The target is 6-carboxy-5,6,7,8-tetrahydropterin synthase from Lactobacillus.

Target sequence: MEKGRGSYKIISFLNAFTTFRMGNHIGSRNANTFEITCYIQTTKNFVTFSELEDAVNNVVRSLTDKDLNMLPKFANKDFSVEILTEYLAVMINNELFVNGNRLVKIEVAQSPTKIFCLDFE

Starting nanobody, numbered sequentially along the chain: QVQLQESGGGLVQAGGSLRLSCAASGSIFSSDPTGWYRQAPGKEREFVAAILIDGDDKYADSVKGRFTISRDNAKNTVYLQMNSLKPEDTAVYYCAVDSLFSSGRIYWGQGTQVTVSS

Predicted starting complex, target first:
């Protein structure tokens, strides 16, 4: 893999619900918009933004308008932006692999000032 | 750290078959996409086949129906069965794993030559 190659930046927005739980008590359902920023490198001489957007958005759409706390994939965990970010990273990178692309960094903003980042380089 | 070793390449007549193997020296997690790429002289490395996280096998359009990817978790080995080979399948075939959370990240095998004569 060549060093010094540029990265492609794809920004997507996940609209999803969260529901706070304390023991057996289920609190209010909250609407959220998470800003998801993906930094992607390719092994190809040419890549389109469309193929990168498709990889990111296939994963984002799978979570859109769902209650993240209620999904089976999060059922045995306390939901957090960290857990969401790890899940997104795994699933987006899985989508990128078949086109010779790879995720090198992901950022997930709970709000404009509260952002969790994973760097894979 | 994962090391990948391909085997099974060689010379074959058009219409013939070969089976490639990729043995891994470390753990391959189900969350790590694993597959095959190939590169012909003067061309870009291109995707051939992969086993993805949900168990959906993916294939390049040029090989669908002719190639089959499989995995033996007990042997930590991924296979590519190549049937009805054509001269345009001639290339160096590389096994690849993208281990997102491991040091080293992307692992490639050394490549194995497949040559299909007419």
């Amino acid at each position: 893999m060549e060093k010094g190659r540029g990265s492609y930046k794809i920004i997507s927005f996940l609209n999803a619900f969260t529901t706070f739980r304390m023991g057996n008590h289920i609190g209010s359902r909250n609407a959220n918009t998470f800003e998801i920023t993906c930094y992607i490198q390719t092994t190809k001489n040419f890549v389109t933004f469309s193929e990168l957007e498709d990889a990111v958005n296939n994963v984002v759409r799978s979570l859109t308008d769902k209650d993240l706390n209620m999904l089976p994939k999060f059922a045995n965990k306390d939901f957090s932006v960290e857990i969401l970010t790890e899940y997104l990273a795994v699933m987006i990178n899985n989508e990128l692999f078949v086109n010779g692309n790879r995720l090198v960094k992901i950022e997930v903003a709970q709000s404009p000032t509260k952002i969790f980042c994973l760097d894979f380089e | 750290q994962v090391q990948l070793q391909e085997s099974g390449g060689g010379l074959v007549q058009a219409g013939g078959s070969l089976r490639l193997s990729c043995a891994a020296s470390g753990s391959i997690f189900s969350s790590d996409p694993t597959g095959w790429y190939r590169q012909a002289p003067g061309k870009e490395r291109e995707f051939v086949a992969a086993i993805l996280i949900d168990g959906d096998d993916k294939y390049a359009d040029s090989v669908k129906g002719r190639f089959t990817i499989s995995r033996d978790n007990a042997k930590n080995t991924v296979y590519l069965q190549m049937n009805s080979l054509k001269p345009e399948d001639t290339a160096v075939y590389y096994c690849a794993v993208d281990s997102l959370f491991s040091s080293g990240r992307i692992y490639w095998g050394q490549g194995t030559q497949v040559t299909v004569s007419s």

All structures and outcomes here are computed predictions, and none has been checked by experiment.

The nanobody's Ser31, in CDR1, makes no steady contact with the target. What does the replacement p.Ser31Phe do?

Prediction: Predicted affinity is about the same, and the starting design remains the parent. Phe31 finds no lasting contact either, so its ring apparently adds nothing to the interface.

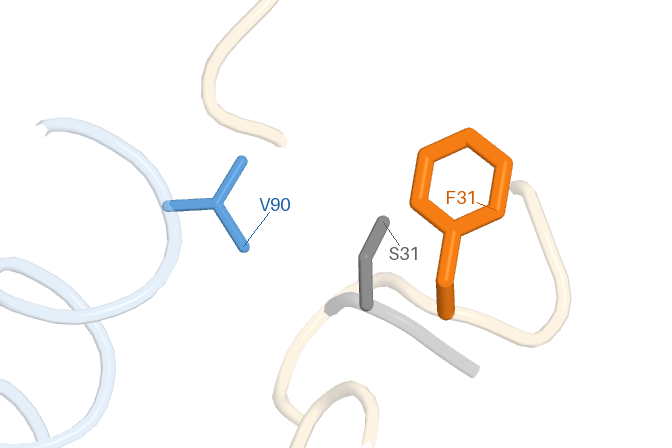
Close-up of p.Ser31Phe with target Val90, showing the old side chain in gray, the new one in orange and the target in blue. The close-ups each come from a single predicted structure, whose polar contacts are dashed; the description keeps to bonds found in a majority of the models.

Gly35, also in CDR1, only grazes target Phe97. How does a design with p.Gly35Pro fare?

Prediction: There is a large predicted loss, and the model cannot place the nanobody with confidence. Proline adds bulk and restricts the backbone, and either could disturb the fit around target Phe97.

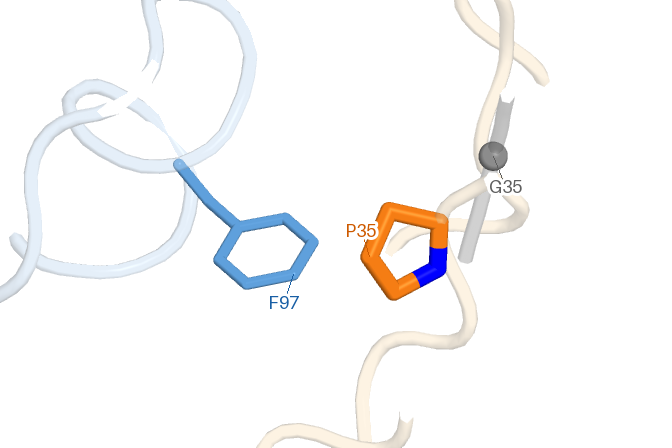
Close-up of p.Gly35Pro with target Phe97.

In CDR3, Leu100 packs against target Ala89, Val90, Asn93 and Phe120. What follows from p.Leu100Ala?

Prediction: Predicted affinity falls, and no reliable pose emerges. Alanine is probably too short to cover the largely hydrophobic patch that leucine reaches.

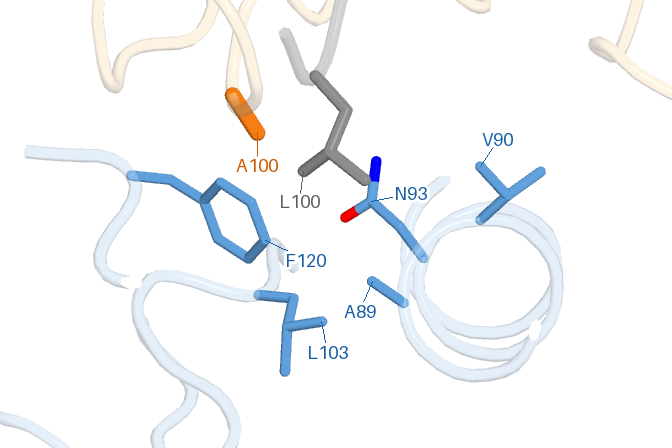
Close-up of p.Leu100Ala with target Ala89, Val90, Asn93, Leu103 and Phe120.

Arg105, in CDR3, hydrogen-bonds to target Asn93 and the backbone of target Leu103, while lying near the like charge of target Arg102. What is the effect of p.Arg105Ile?

Prediction: The design shows a predicted loss, and its placement is uncertain. Isoleucine removes the charge but cannot make side-chain hydrogen bonds, which may matter more than any relief from repulsion.

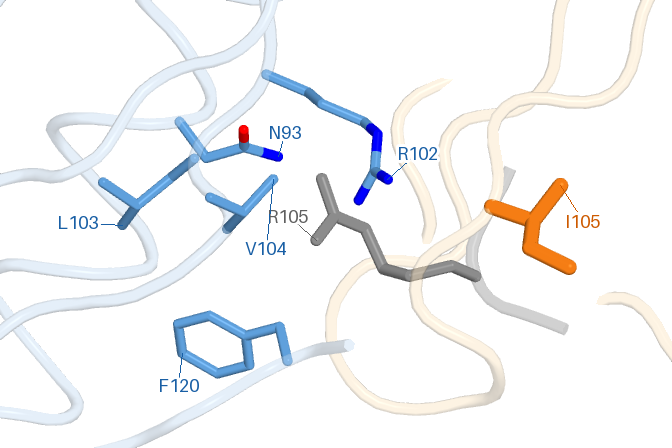
Close-up of p.Arg105Ile with target Asn93, Arg102, Leu103, Val104 and Phe120.

The parent still has Leu100 resting on target Ala89, Val90, Asn93 and Phe120. What happens with p.Leu100Pro?

Prediction: Predicted affinity falls sharply, with no dependable binding geometry. Proline lacks leucine's reach and may also bend CDR3 out of shape.

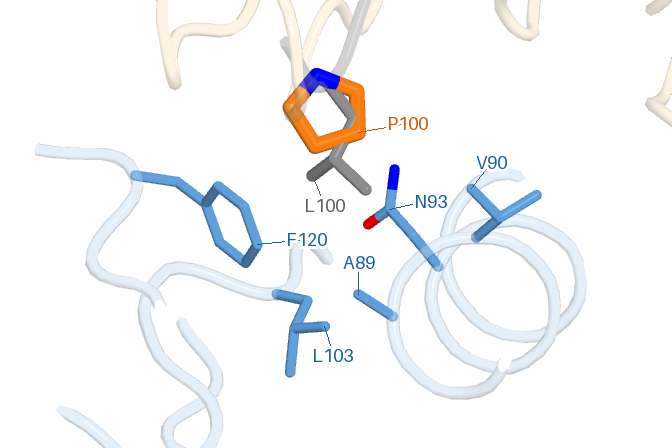
Close-up of p.Leu100Pro with target Ala89, Val90, Asn93, Leu103 and Phe120.

How does p.Leu100Trp compare, offering an aromatic side chain to the same target patch around Val90 and Phe120?

Prediction: A predicted loss follows, and the complex is not confidently modelled. Tryptophan may be too broad for the site, suggesting that more hydrophobic surface helps only if it fits.

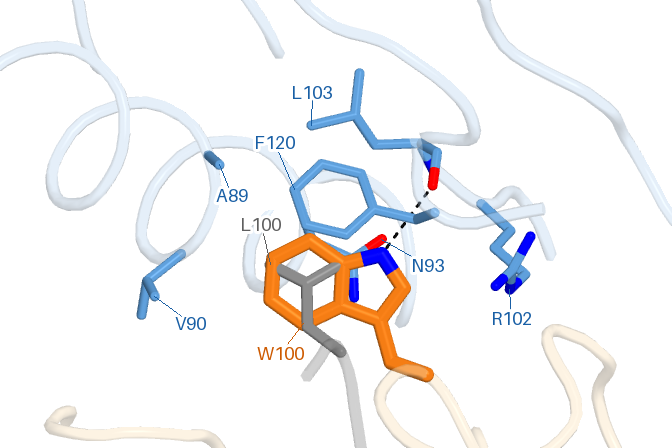
Close-up of p.Leu100Trp with target Ala89, Val90, Asn93, Arg102, Leu103 and Phe120.

And what of p.Leu100Val, which puts another branched aliphatic residue where leucine meets that patch?

Prediction: Predicted affinity falls, again without a trustworthy pose. Valine is shorter and branches closer to the backbone. With smaller and larger residues both trailing the parent, the site seems to suit leucine's particular length and shape.

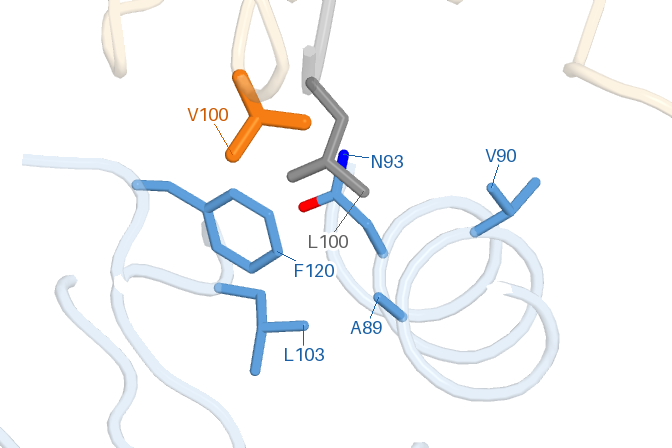
Close-up of p.Leu100Val with target Ala89, Val90, Asn93, Leu103 and Phe120.

Ala50, in CDR2, lies against target Phe97. What does p.Ala50Ile bring?

Prediction: It brings a large predicted loss and leaves the docking unresolved. Alanine's methyl group already reaches the target's ring, so isoleucine probably crowds it.

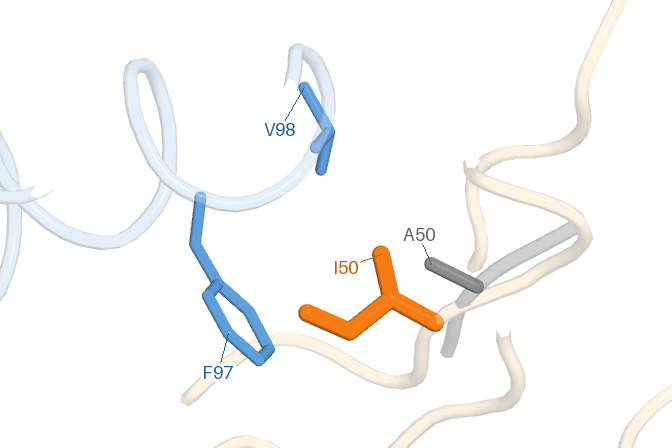
Close-up of p.Ala50Ile with target Phe97 and Val98.

The parent's Gly35 brushes the same target Phe97. How does the design respond to p.Gly35Asp?

Prediction: Predicted affinity falls steeply, and no convincing pose is found. Aspartate likely takes up needed space, with the added cost of burying a charge beside a hydrophobic ring.

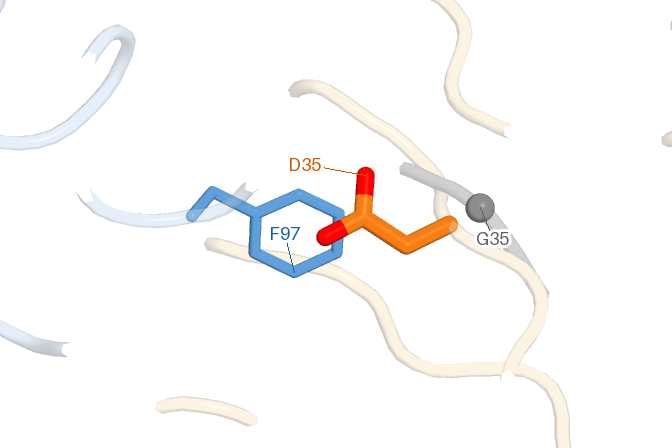
Close-up of p.Gly35Asp with target Phe97, the variant laid onto the parent's pose.

What results from p.Gly35Thr, which swaps glycine's faint contact with target Phe97 for a small, uncharged side chain?

Prediction: The predicted loss is again large, and the nanobody's position is in doubt. Threonine has neither aspartate's charge nor proline's ring, which points toward a shared problem of bulk.

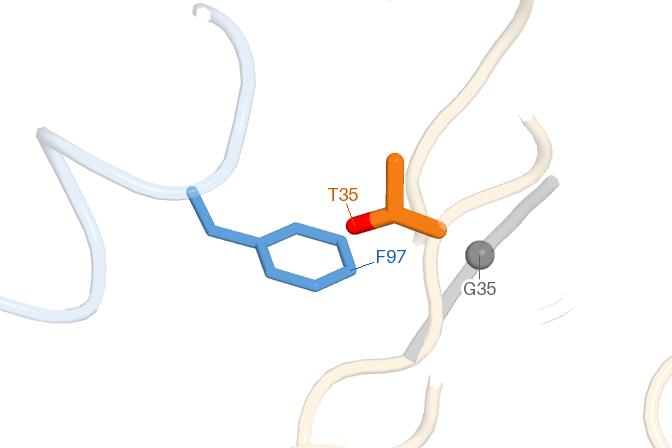
Close-up of p.Gly35Thr with target Phe97, the variant laid onto the parent's pose.

Aromatic rings can pack against each other. What does p.Gly35Phe do where glycine skims target Phe97?

Prediction: Predicted affinity falls far below the parent's, with no well-defined complex. All the replacements at this position suggest that glycine leaves room for target Phe97, though it may also support the nanobody's own fold.

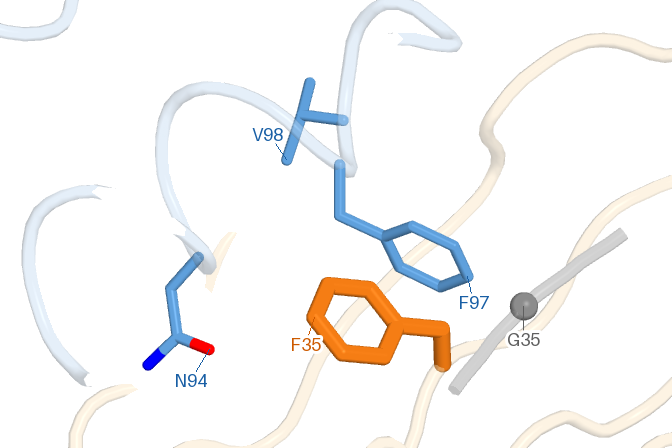
Close-up of p.Gly35Phe with target Asn94, Phe97 and Val98.

Leu52, in CDR2, packs against target Asn94 and Val98. What is the outcome of p.Leu52Thr?

Prediction: Predicted affinity holds roughly steady, and the parent is retained. Thr52 makes only light contact with those residues. In the nanobody's framework, Tyr37 stops packing against target Gly100, and Glu44 loses a hydrogen bond to the backbone of target Asn45. These contacts may contribute little, as their loss has no evident cost.

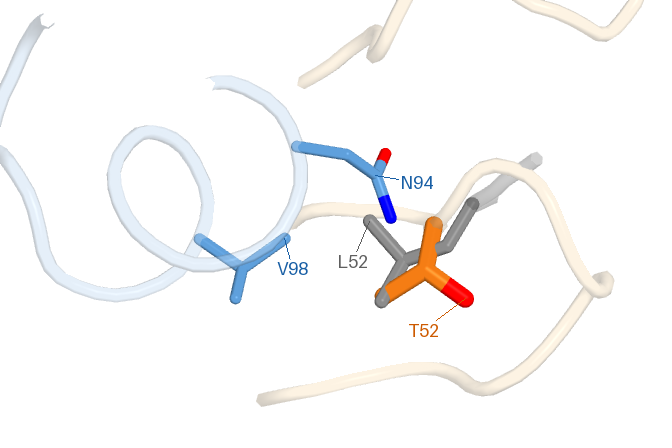
Close-up of p.Leu52Thr with target Asn94 and Val98.

Gly55, in CDR2, has no regular contact with the target. How does p.Gly55Val fare?

Prediction: Predicted affinity rises, and this design becomes the parent. Val55 packs against target Met91, and this new hydrophobic pairing is the likely reason.

CDR3 contacts shift too: Leu100 reaches target Leu103, and the backbone of Gly104 hydrogen-bonds to target Arg102. The nanobody's Arg105 is no longer close to that arginine, but gives up its bond to the backbone of target Leu103. Framework Tyr37 stops packing against target Gly100.

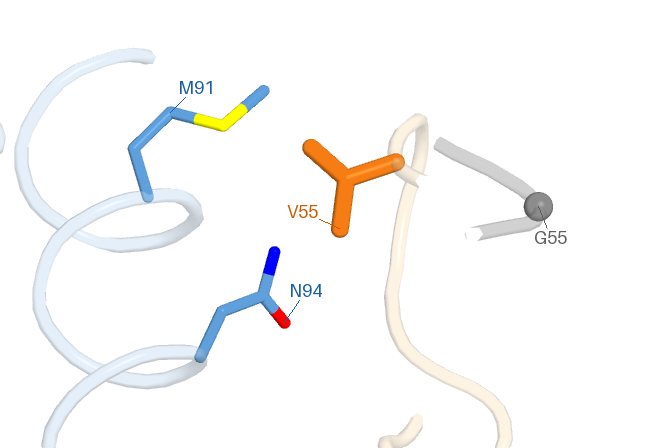
Close-up of p.Gly55Val with target Met91 and Asn94, the old binder laid onto the new pose.

In the parent carrying Val55, Lys58 of CDR2 rests against target Val98. What does p.Lys58Arg do?

Prediction: There is a predicted gain, and Arg58 is carried forward. It keeps the Val98 contact and forms a salt bridge with target Glu95, while the nanobody's Tyr37 packs against target Gly100 again. Both side chains are positive, so arginine's longer reach and broader hydrogen-bonding group probably make the difference.

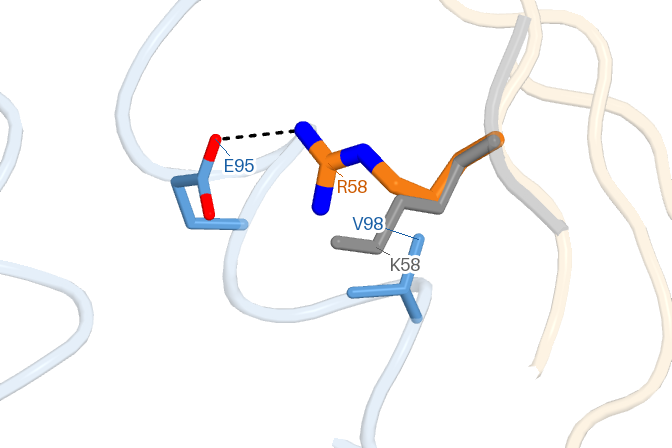
Close-up of p.Lys58Arg with target Glu95 and Val98.

The parent now has Val55 and Arg58, and its Asp32, in CDR1, makes no steady target contact. What follows from p.Asp32Ser?

Prediction: Predicted affinity is essentially unchanged, so Asp32 stays. Ser32 is also out of contact, and the nanobody's Leu100 no longer packs against target Leu103. The charge at position 32 seems to matter little.

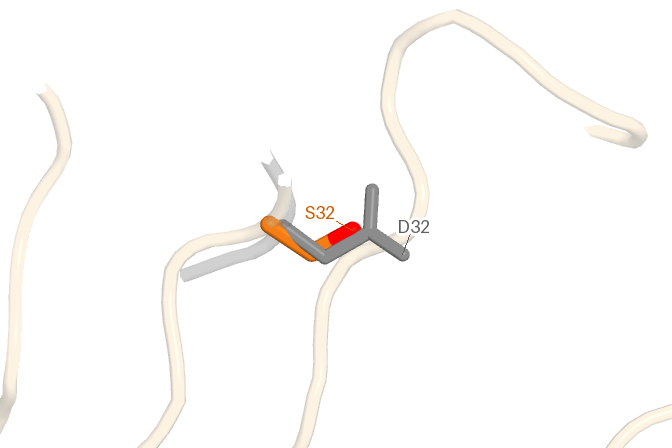
Close-up of p.Asp32Ser, with no target residue near enough to be drawn.

The parent's Ile53, in CDR2, packs against target Val90, and its backbone hydrogen-bonds to target Asn94. What is the effect of p.Ile53Leu?

Prediction: The design suffers a large predicted loss. Leu53 keeps both interactions, so the contacts do not explain it. Isoleucine's branch next to the backbone might help shape the loop, but that is conjecture.

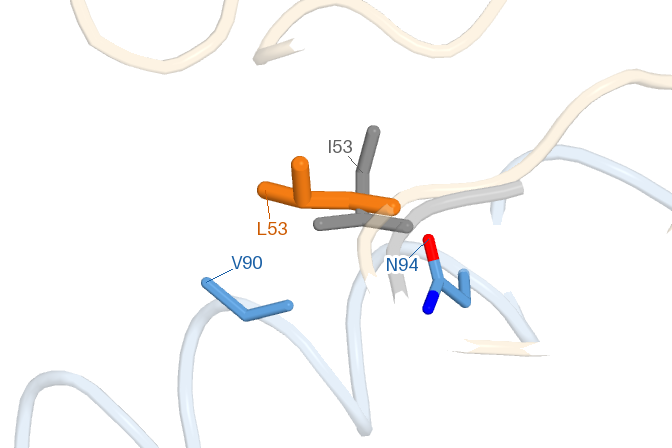
Close-up of p.Ile53Leu with target Val90 and Asn94.

In the current parent, Leu100 of CDR3 contacts target Asn93, Leu103 and Phe120. What does p.Leu100Pro do in this setting?

Prediction: Predicted affinity falls, though by less than when this replacement is made in the starting design. A pose is retained, with Pro100 just skimming target Asn93 and Phe120 and missing Leu103. This supports the idea that the patch needs leucine's reach.

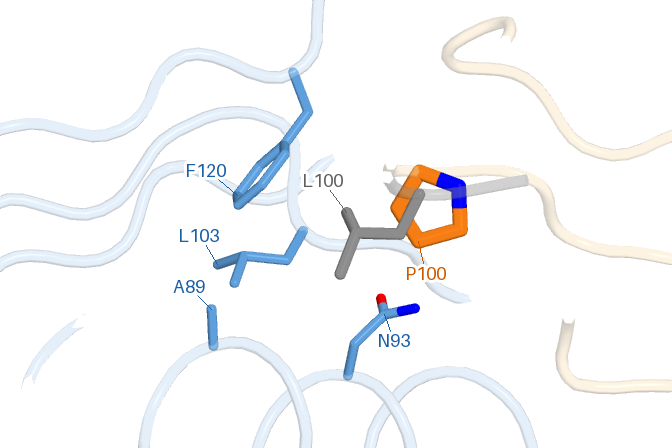
Close-up of p.Leu100Pro with target Ala89, Asn93, Leu103 and Phe120.

Ile53 still lies on target Val90 and bonds through its backbone to target Asn94. How does a design with p.Ile53Asn compare?

Prediction: It shows a predicted loss. Asn53 holds no steady target contact, and in CDR3, Phe101 gains contact with target Glu86 while Leu100 loses target Leu103. A polar side chain probably suits target Val90 poorly. Yet hydrophobic leucine fares worse still, so isoleucine's shape may count for more than its hydrophobicity.

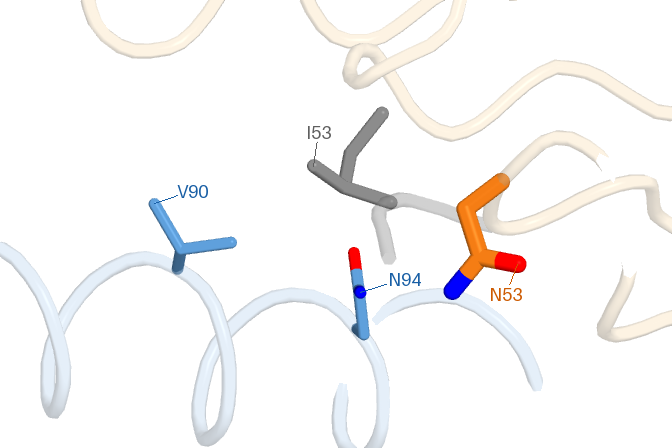
Close-up of p.Ile53Asn with target Val90 and Asn94.

Asp98, in CDR3, hydrogen-bonds to target Asn93 and packs against target Phe97. What happens with p.Asp98Gln?

Prediction: Predicted affinity rises, and the replacement is kept. Gln98 preserves both interactions, and the nanobody's Ile106 now packs against target Thr43 and Phe97. A neutral amide may be easier than a charge to bury beside that ring.

The predicted gain comes despite apparent costs. The nanobody's Tyr37 loses its packing and backbone hydrogen bond with target Gly100, Leu100 leaves target Leu103, and Arg105 again lies near the like charge of target Arg102.

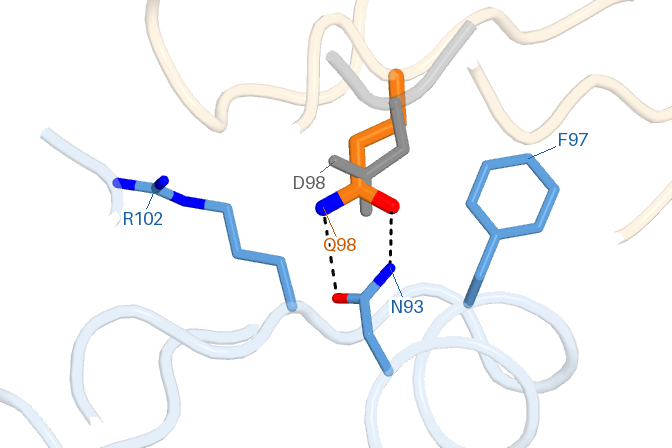
Close-up of p.Asp98Gln with target Asn93, Phe97 and Arg102.

The best design overall combines p.Gly55Val, p.Lys58Arg and p.Asp98Gln. It shows a large predicted gain over the starting nanobody, and its interface is modelled with confidence.

Final sequence: QVQLQESGGGLVQAGGSLRLSCAASGSIFSSDPTGWYRQAPGKEREFVAAILIDVDDRYADSVKGRFTISRDNAKNTVYLQMNSLKPEDTAVYYCAVQSLFSSGRIYWGQGTQVTVSS

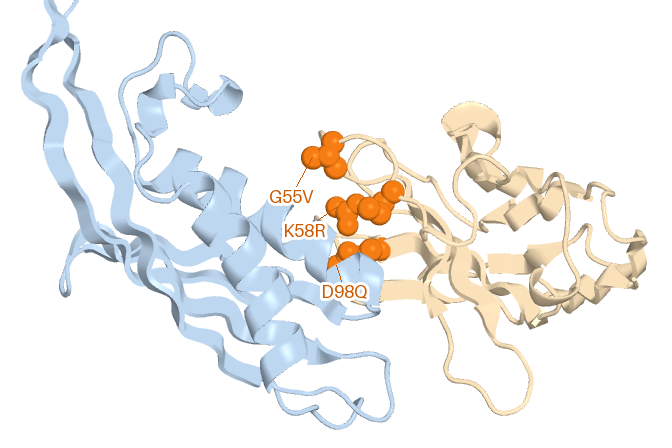
The final complex, with the target in pale blue, the nanobody in pale orange and the side chains that differ from the start as orange spheres.

The predictions favor a binder that fits closely around the target helix running from Val90 to Val98. Target Phe97 is central, surrounded by the nanobody's Pro33, Ala50, Ala96, Gln98 and Ile106, with Tyr37 hydrogen-bonding to its backbone. Here the preference is for glycine at binder position 35, a small alanine at 50 and glutamine, a neutral hydrogen-bond partner for target Asn93, at 98.

Along the helix, the predictions favor isoleucine at binder position 53 against target Val90, valine at 55 against target Met91, and arginine at 58 to pair with target Glu95. In CDR3, they favor leucine at 100 against target Asn93 and Phe120, and arginine over isoleucine at 105, which in the final design forms a salt bridge with target Glu2. Binder positions 31, 32 and 52 tolerate the replacements tried without a predicted gain.

The changes to avoid, on these predictions, are added bulk at binder positions 35 and 50, removal of the polar side chain at 105, and even conservative-looking swaps of Ile53 or Leu100.